# Substitutions in a minibinder against a Pseudomonas quinol monooxygenase

The target is quinol monooxygenase from Pseudomonas.

Target sequence: MPQPIYTVAHITAEPSSVKDVYEALLKAVEETRSEEGCLHYDLFRVLDNPANWTMLEAWQSEAALVKHTTGDAFRALSRAIEDKATIVVFRLAPVALNSGEHSTIRPSFWIGNGLP

Starting binder sequence: MTKREVLEKIAKRMKKEASQFKGDRTLPEQQFLNIIRLIEELLEIEDDPQKIIKEVIKALDGYLELAEKKNKKLAKLTKELIKELKAQ

In silico complex, binder last:
Amino acid sequence: MPQPIYTVAHITAEPSSVKDVYEALLKAVEETRSEEGCLHYDLFRVLDNPANWTMLEAWQSEAALVKHTTGDAFRALSRAIEDKATIVVFRLAPVALNSGEHSTIRPSFWIGNGLP
Amino acid sequence: MTKREVLEKIAKRMKKEASQFKGDRTLPEQQFLNIIRLIEELLEIEDDPQKIIKEVIKALDGYLELAEKKNKKLAKLTKELIKELKAQ
């Protein structure tokens, strides 16, 4: 079984585009949650910065994530927010709690070395 | 070169390009990295290299629209990789 893939996207809207970006993100949530391999796709508003949104995502596999980022819902989102917002994306791993083995708890793809 | 060796060479070339990314990952940079991870996953779990090539071409083709708009250097490399894979 492939391991779940976790990502977070931070979206910063241009001030004049906040409503347009929000509406595009809501549509993307609706369309993306039905995609095969989408485990979670949840939109959060940043309380103290109204131009900022965070998308928390979980995907069943690398193939599911790549299918999403090359698929219709994501491409529609990308077009709708073109020149209206910037996106920064991080890959995440859960911090492992004690398992009784020497396991790494450092998520290699988000720490200093670039590639996993 | 075998088809698997071509795929490994392509992943290595993509990793070399990705080593030049600075700061927080932009969307096209993160999606480029995701395709590298896809190649690595497929090389581990799929025995038929032609099936891997087909899936990687599909991923690179789908990525190209974003790259052409947001990162022309990655778009140029992506086009070269698609061409190389299609020749296999």
């Amino acid at each position: 079984m492939p391991q779940p893939i976790y990502t977070v996207a931070h979206i910063t809207a241009e001030p004049s585009s906040v409503k347009d970006v929000y509406e595009a993100l809501l549509k993307a949530v609706e369309e993306t949650r039905s995609e095969e391999g989408c485990l979670h796709y949840d939109l959060f508003r940043v309380l103290d910065n109204p131009a900022n949104w965070t998308m928390l995502e979980a995907w069943q596999s690398e193939a599911a994530l790549v299918k999403h980022t090359t698929g219709d819902a994501f491409r529609a989102l990308s077009r709708a927010i073109e020149d209206k917002a910037t996106i920064v994306v991080f890959r995440l791993a859960p911090v492992a709690l004690n398992s009784g083995e020497h396991s790494t708890i450092r998520p290699s793809f988000w720490i200093g070395n670039g590639l996993p | 070169m075998t088809k698997r060796e071509v795929l490994e060479k392509i992943a290595k070339r993509m990793k070399k390009e990705a080593s030049q990314f600075k700061g927080d990952r932009t969307l096209p940079e993160q999606q480029f990295l995701n395709i590298i991870r896809l190649i690595e996953e497929l090389l581990e779990i799929e025995d038929d290299p032609q099936k891997i090539i087909k899936e990687v071409i599909k991923a690179l083709d789908g990525y190209l629209e974003l790259a052409e708009k947001k990162n022309k250097k990655l778009a140029k490399l992506t086009k070269e990789l698609i061409k190389e894979l299609k020749a296999q």

All structures and outcomes described here are computed predictions, not measurements.

## R to Y at position 37

Binder R37, in helix 2, lies against target E62 and R91. Placed in the starting design, tyrosine favorably shifts predicted binding. Y37 keeps the same neighbors, and probably helps by removing a positive charge from beside target R91. This variant becomes the incumbent, the best design so far.

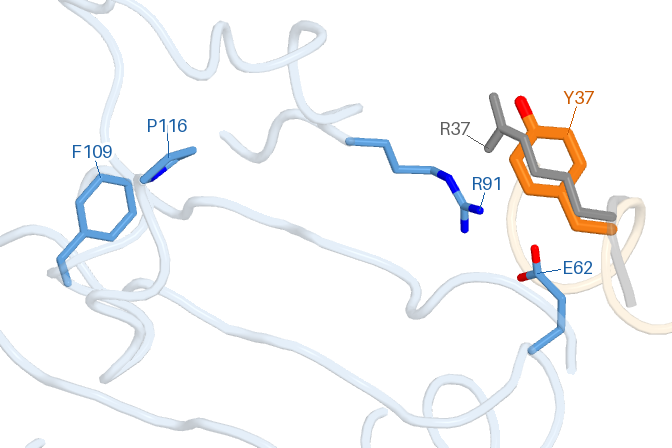
R to Y at position 37, with the old side chain gray, the new one orange, and target E62, R91, F109 and P116 blue. These views use one predicted model apiece and draw its polar contacts as dashes; some don't hold up in repeat predictions, and the text doesn't count them.

## K to Q at position 15 and K to R at position 69

Binder K15, in helix 1, has no stable target contact, while K69, in helix 3, forms a salt bridge with target E82. Modeled together, the substitutions appear to enhance binding. Q15 stays free, and R69 retains the bridge despite approaching the like charge of target R79. The contacts do not explain the gain. Both substitutions carry forward.

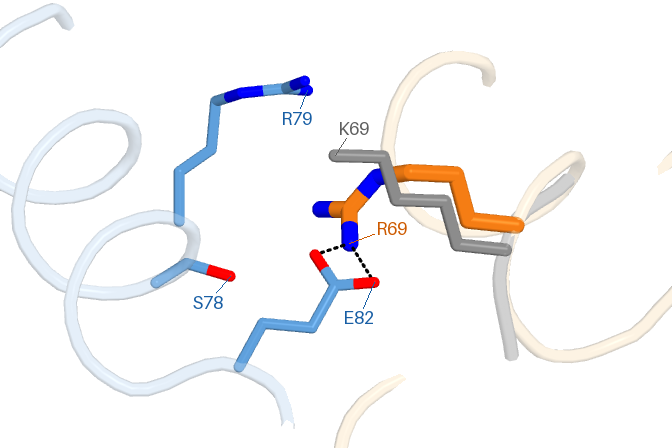
K to R at position 69, with target S78, R79 and E82.

## E to Y at position 41 and R to H at position 69

Binder E41, in helix 2, touches target P2 and E62 and hydrogen-bonds to the backbone of E62 and A63. Binder R69 pairs with target E82. The substitutions leave the predicted hold far looser, and the incumbent stays. The variant cannot be placed reliably on the target. Losing the backbone bonds, the salt bridge or both could be responsible.

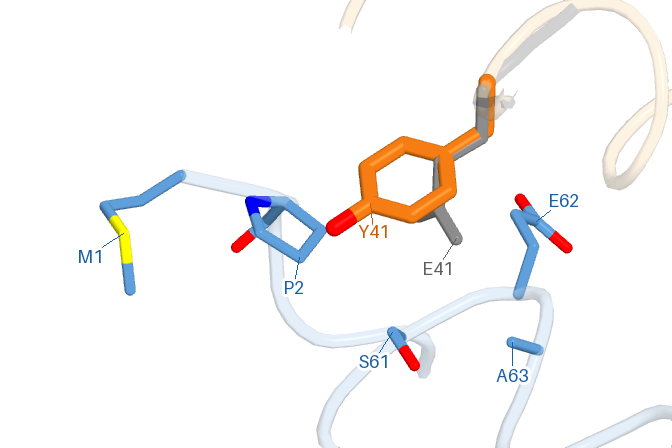
E to Y at position 41, overlaid on the incumbent's pose, with target M1, P2, S61, E62 and A63.

## L to I at position 33

Binder L33, in helix 2, makes no lasting target contact. For isoleucine, predicted binding is higher. I33 only grazes target W110, but binder Q15 and E40 now meet target F109. Moving the side-chain branch nearer the backbone may help this face settle against the target's aromatic residues. I33 joins the incumbent.

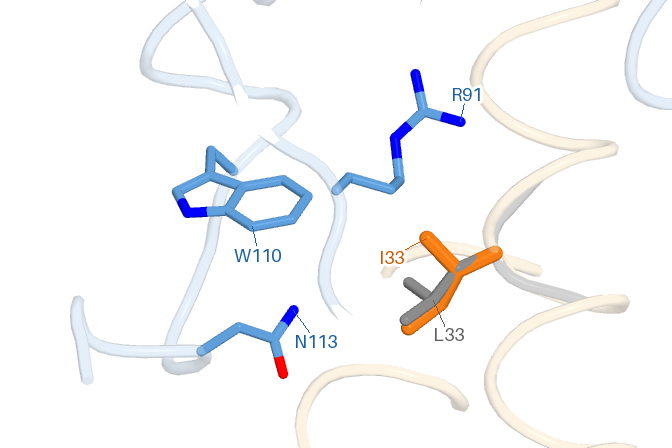
L to I at position 33, the earlier binder overlaid on the new pose, with target R91, W110 and N113.

## L to F at position 27 and I to L at position 33

Binder L27, in helix 2, rests on target F74, and binder I33 brushes target W110. Placed in the incumbent, the pair shifts predicted binding very unfavorably and is dropped. F27 reaches target I87 and V89 as well as F74, but L33 disengages, and binder Q15 and E40 lose target F109. Undoing the isoleucine probably contributes; the ring's own effect is not isolated.

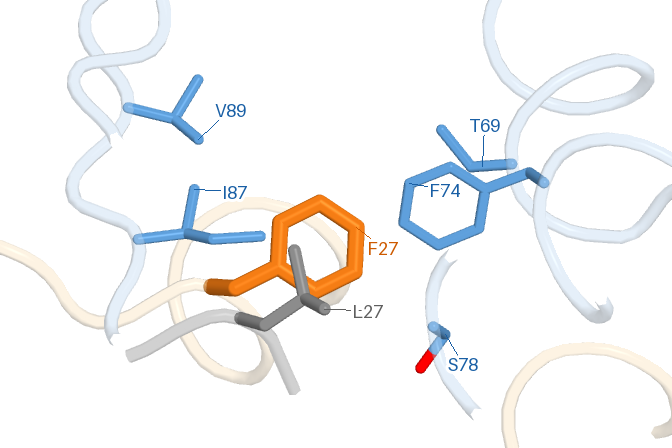
L to F at position 27, with target T69, F74, S78, I87 and V89.

## D to I at position 24 and Y to E at position 37

Binder D24, in a loop, contacts target V88, while binder Y37 lies against target E62, R91 and W110. The modeled pair appears to impair binding severely, so the incumbent stands. The binder adopts a different pose, with I24 skimming target V88 and E37 bridging to target R91. That salt bridge may be poor compensation for the lost aromatic packing, though either substitution could contribute.

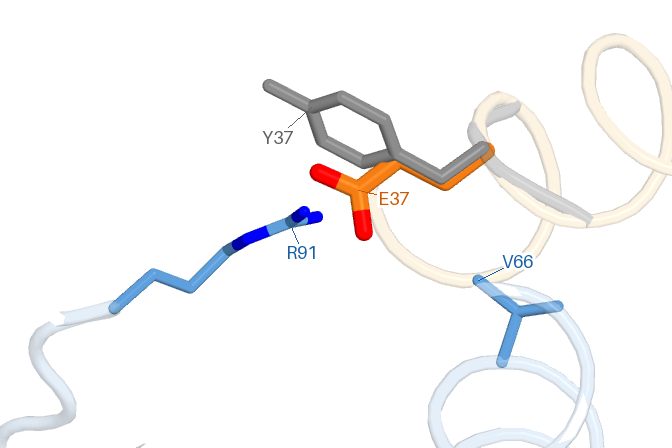
Y to E at position 37, the incumbent overlaid on the new pose, with target V66 and R91.

## D to I at position 24 and Q to N at position 31

Binder D24 sits against V88 on a target strand, and binder Q31, in helix 2, against target T69. These substitutions leave the predicted hold tighter, and both carry forward. Each new residue keeps its partner, and binder I36 gains target W110. Isoleucine plausibly suits a nonpolar valine better than aspartate does, but the credit cannot be divided. Its presence here suggests that E37 was the main liability in the preceding variant.

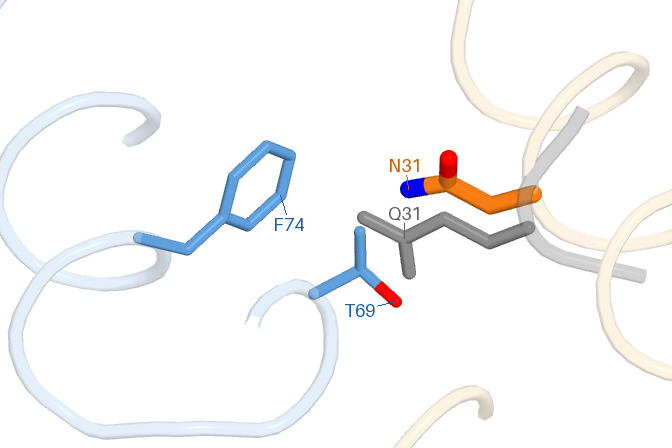
Q to N at position 31, with target T69 and F74.

## L to N at position 27 and Y to T at position 63

Binder L27 leans on target F74, while binder Y63, in helix 3, just reaches target T70. For this pair, predicted binding is much lower, and neither is kept. Both contacts persist, but binder N31 loses target T69 and binder I35 loses target V66, among other rearrangements. A polar amide is probably a poor partner for the F74 ring, although removing the bulky Y63 may also matter.

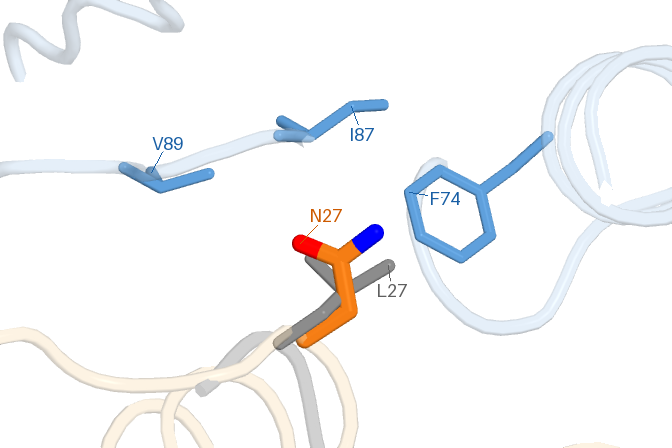
L to N at position 27, with target F74, I87 and V89.

## Q to K at position 15 and N to S at position 34

Binder Q15 now touches target W110, and binder N34, in helix 2, hydrogen-bonds to target R91. Introduced into the incumbent, the substitutions unfavorably shift predicted binding and are set aside. The pose moves, S34 makes only glancing contacts, and binder positions 15, 33, 36 and 37 all lose target W110. Serine may be too short to preserve the hydrogen bond, but the lysine could share responsibility.

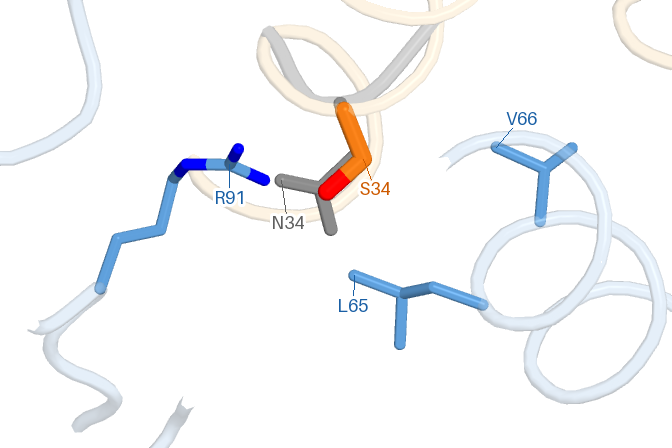
N to S at position 34, with target L65, V66 and R91.

## A to G at position 11 and R to K at position 25

Binder A11, in helix 1, has no consistent partner, and loop residue R25 lightly brushes target V88, L115 and P116. When modeled, the pair appears to leave binding essentially unaffected. G11 grazes target W110, and K25 grazes target V88 and P116. Such marginal contacts probably contribute little. The incumbent remains.

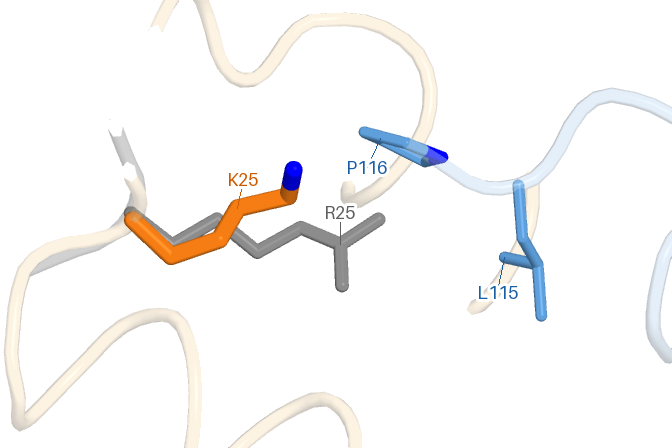
R to K at position 25, with target L115 and P116.

## E to K at position 41

Binder E41 hydrogen-bonds to the backbone of target E62 and A63, at the start of a helix. Lysine leaves the predicted hold far looser and is not retained. No dependable bound arrangement emerges. Exposed backbone NH groups at a helix's beginning favor a negatively charged acceptor, so lysine likely removes an anchor. This also fits the earlier variant containing Y41.

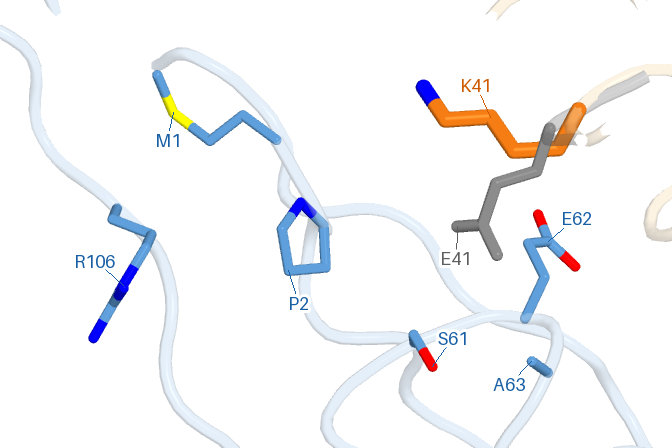
E to K at position 41, with target M1, P2, S61, E62, A63 and R106.

## E to N at position 44

Binder E44, in helix 2, makes faint contact with target R106. For asparagine, predicted binding is about steady. N44 skims target P107 instead, and binder Q15 gains a hydrogen bond to the backbone of target F109. The charge at this edge seems dispensable, and the incumbent keeps E44.

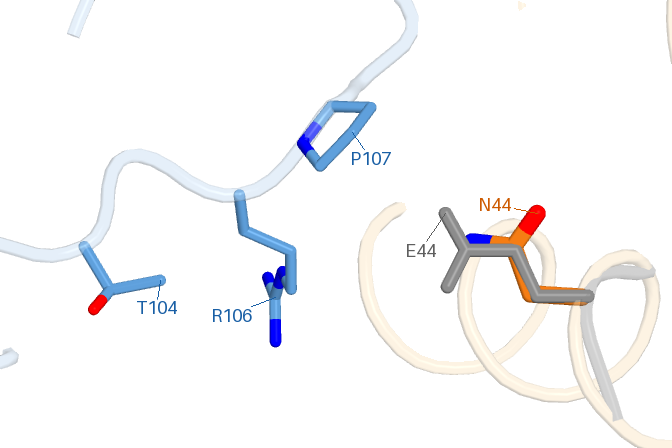
E to N at position 44, with target T104, R106 and P107.

## I to M at position 35

Binder I35, in helix 2, rests against target V66. Methionine, placed in the incumbent, leaves predicted binding about where it was. M35 covers the same valine, suggesting that either nonpolar shape serves. I35 stays.

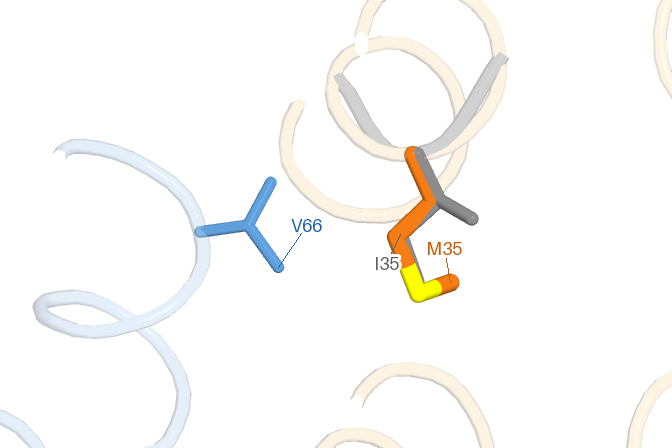
I to M at position 35, with target V66.

## Q to E at position 30

Binder Q30, in helix 2, lies on target V89. Glutamate is modeled here, and it appears to have little effect on binding. E30 preserves the contact, probably because it is similar in size, although binder I36 and E40 lose target W110. The incumbent is unchanged.

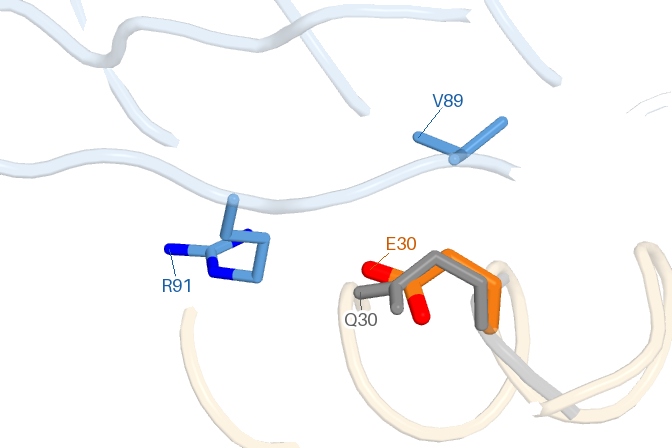
Q to E at position 30, with target V89 and R91.

## E to D at position 65

Binder E65, in helix 3, contacts target R75 and forms a salt bridge with target R79. Aspartate leaves the predicted hold much as it was. Both interactions survive, perhaps because the flexible arginines accommodate a shorter acid. The incumbent retains E65.

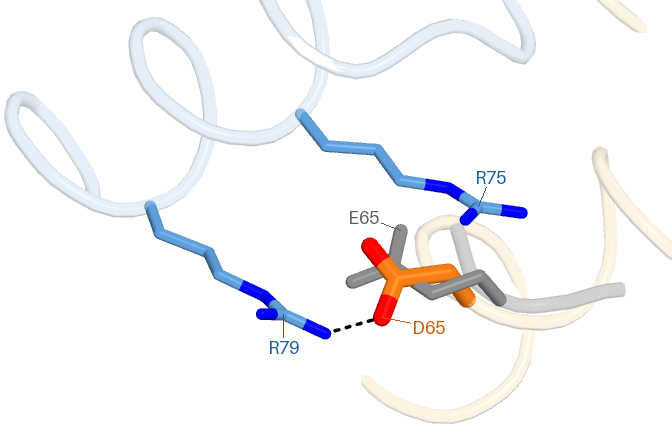
E to D at position 65, with target R75 and R79.

## L to F at position 27 and Y to F at position 37

Binder L27 touches target F74. Binder Y37 meets target E62, R91 and W110 and hydrogen-bonds to the backbone of target P116. For the double substitution, predicted binding is much lower, and the incumbent stands.

F37 keeps the ring contacts but, lacking a hydroxyl, loses the hydrogen bond. F27 again extends to target I87 and V89. Both variants containing F27 fare poorly, hinting that its bulk is unwelcome, though neither isolates it.

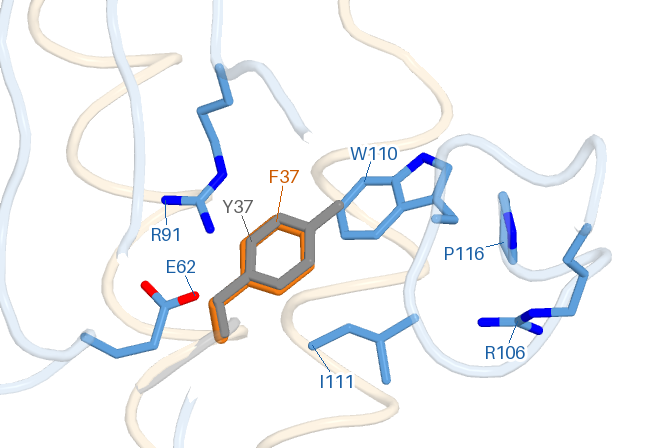
Y to F at position 37, with target E62, R91, R106, W110, I111 and P116.

## N to D at position 34

Binder N34 hydrogen-bonds to target R91. Placing aspartate in the incumbent leaves predicted binding roughly where it was. D34 forms a salt bridge with that arginine and touches target L65, while binder I36 and E40 lose target W110. The gains and losses may cancel. N34 stays.

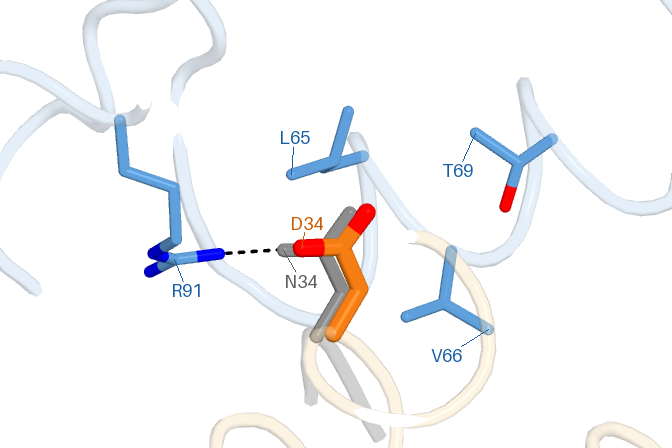
N to D at position 34, with target L65, V66, T69 and R91.

## E to D at position 55

Binder E55, in helix 3, only just reaches target A63. The modeled aspartate appears to leave binding about the same. D55 has no persistent target contact, suggesting that the original one matters little. The substitution is not carried forward.

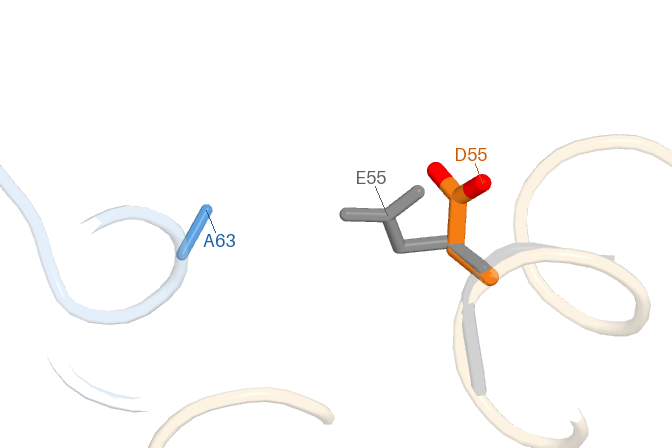
E to D at position 55, with target A63.

## L to M at position 38

Binder L38, in helix 2, nestles against target E62, A63 and V66. Methionine leaves the predicted hold about as it was. M38 covers the same patch, probably because it offers similar nonpolar bulk, though some contacts elsewhere shift. The incumbent keeps L38.

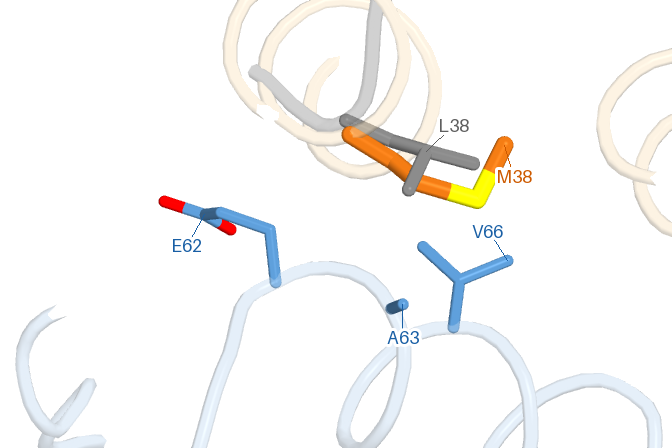
L to M at position 38, with target E62, A63 and V66.

## The best design and what the target favors

The best design overall combines K to Q at position 15, D to I at position 24, Q to N at position 31, L to I at position 33, R to Y at position 37 and K to R at position 69. Its predicted binding is far better than the starting design's, and its interface is modeled with confidence.

Final binder sequence: MTKREVLEKIAKRMQKEASQFKGIRTLPEQNFINIIYLIEELLEIEDDPQKIIKEVIKALDGYLELAERKNKKLAKLTKELIKELKAQ

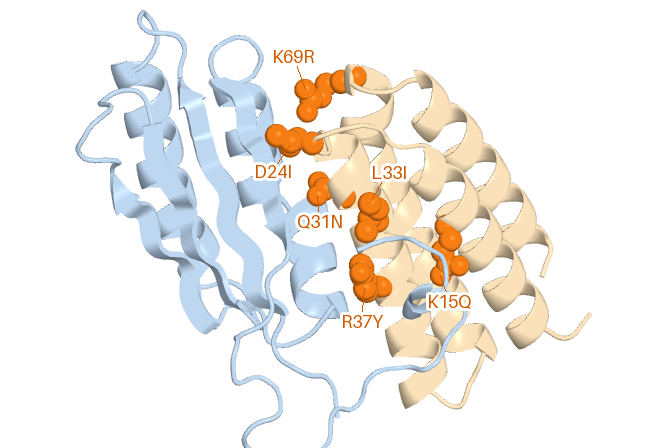
The whole final complex, with the target pale blue, the binder pale orange and side chains that differ from the start as orange spheres.

The predictions favor an interface carried by binder helix 2. The clearest preferences are glutamate at position 41, accepting hydrogen bonds from the backbone of target E62 and A63, and tyrosine at position 37, lying against target E62, R91 and W110 while bonding to the P116 backbone. Isoleucine is preferred to leucine at position 33, beside target W110. At position 34, either asparagine or aspartate can engage target R91.

Aliphatic side chains suit binder position 27 against target F74 and position 24 against target V88, although that evidence comes from paired substitutions. Binder positions 35 and 38 supply nonpolar contact with target V66, and each tolerates methionine. On helix 3, the favored design sets an acid of either length at position 65 against target R79, and a basic residue at position 69 against target E82.

The predictions argue against lysine at position 41 and, less directly, against tyrosine there, a charge or a missing hydroxyl at 37, phenylalanine or asparagine at 27, and serine at 34. An added contact or salt bridge does not by itself mean better predicted binding.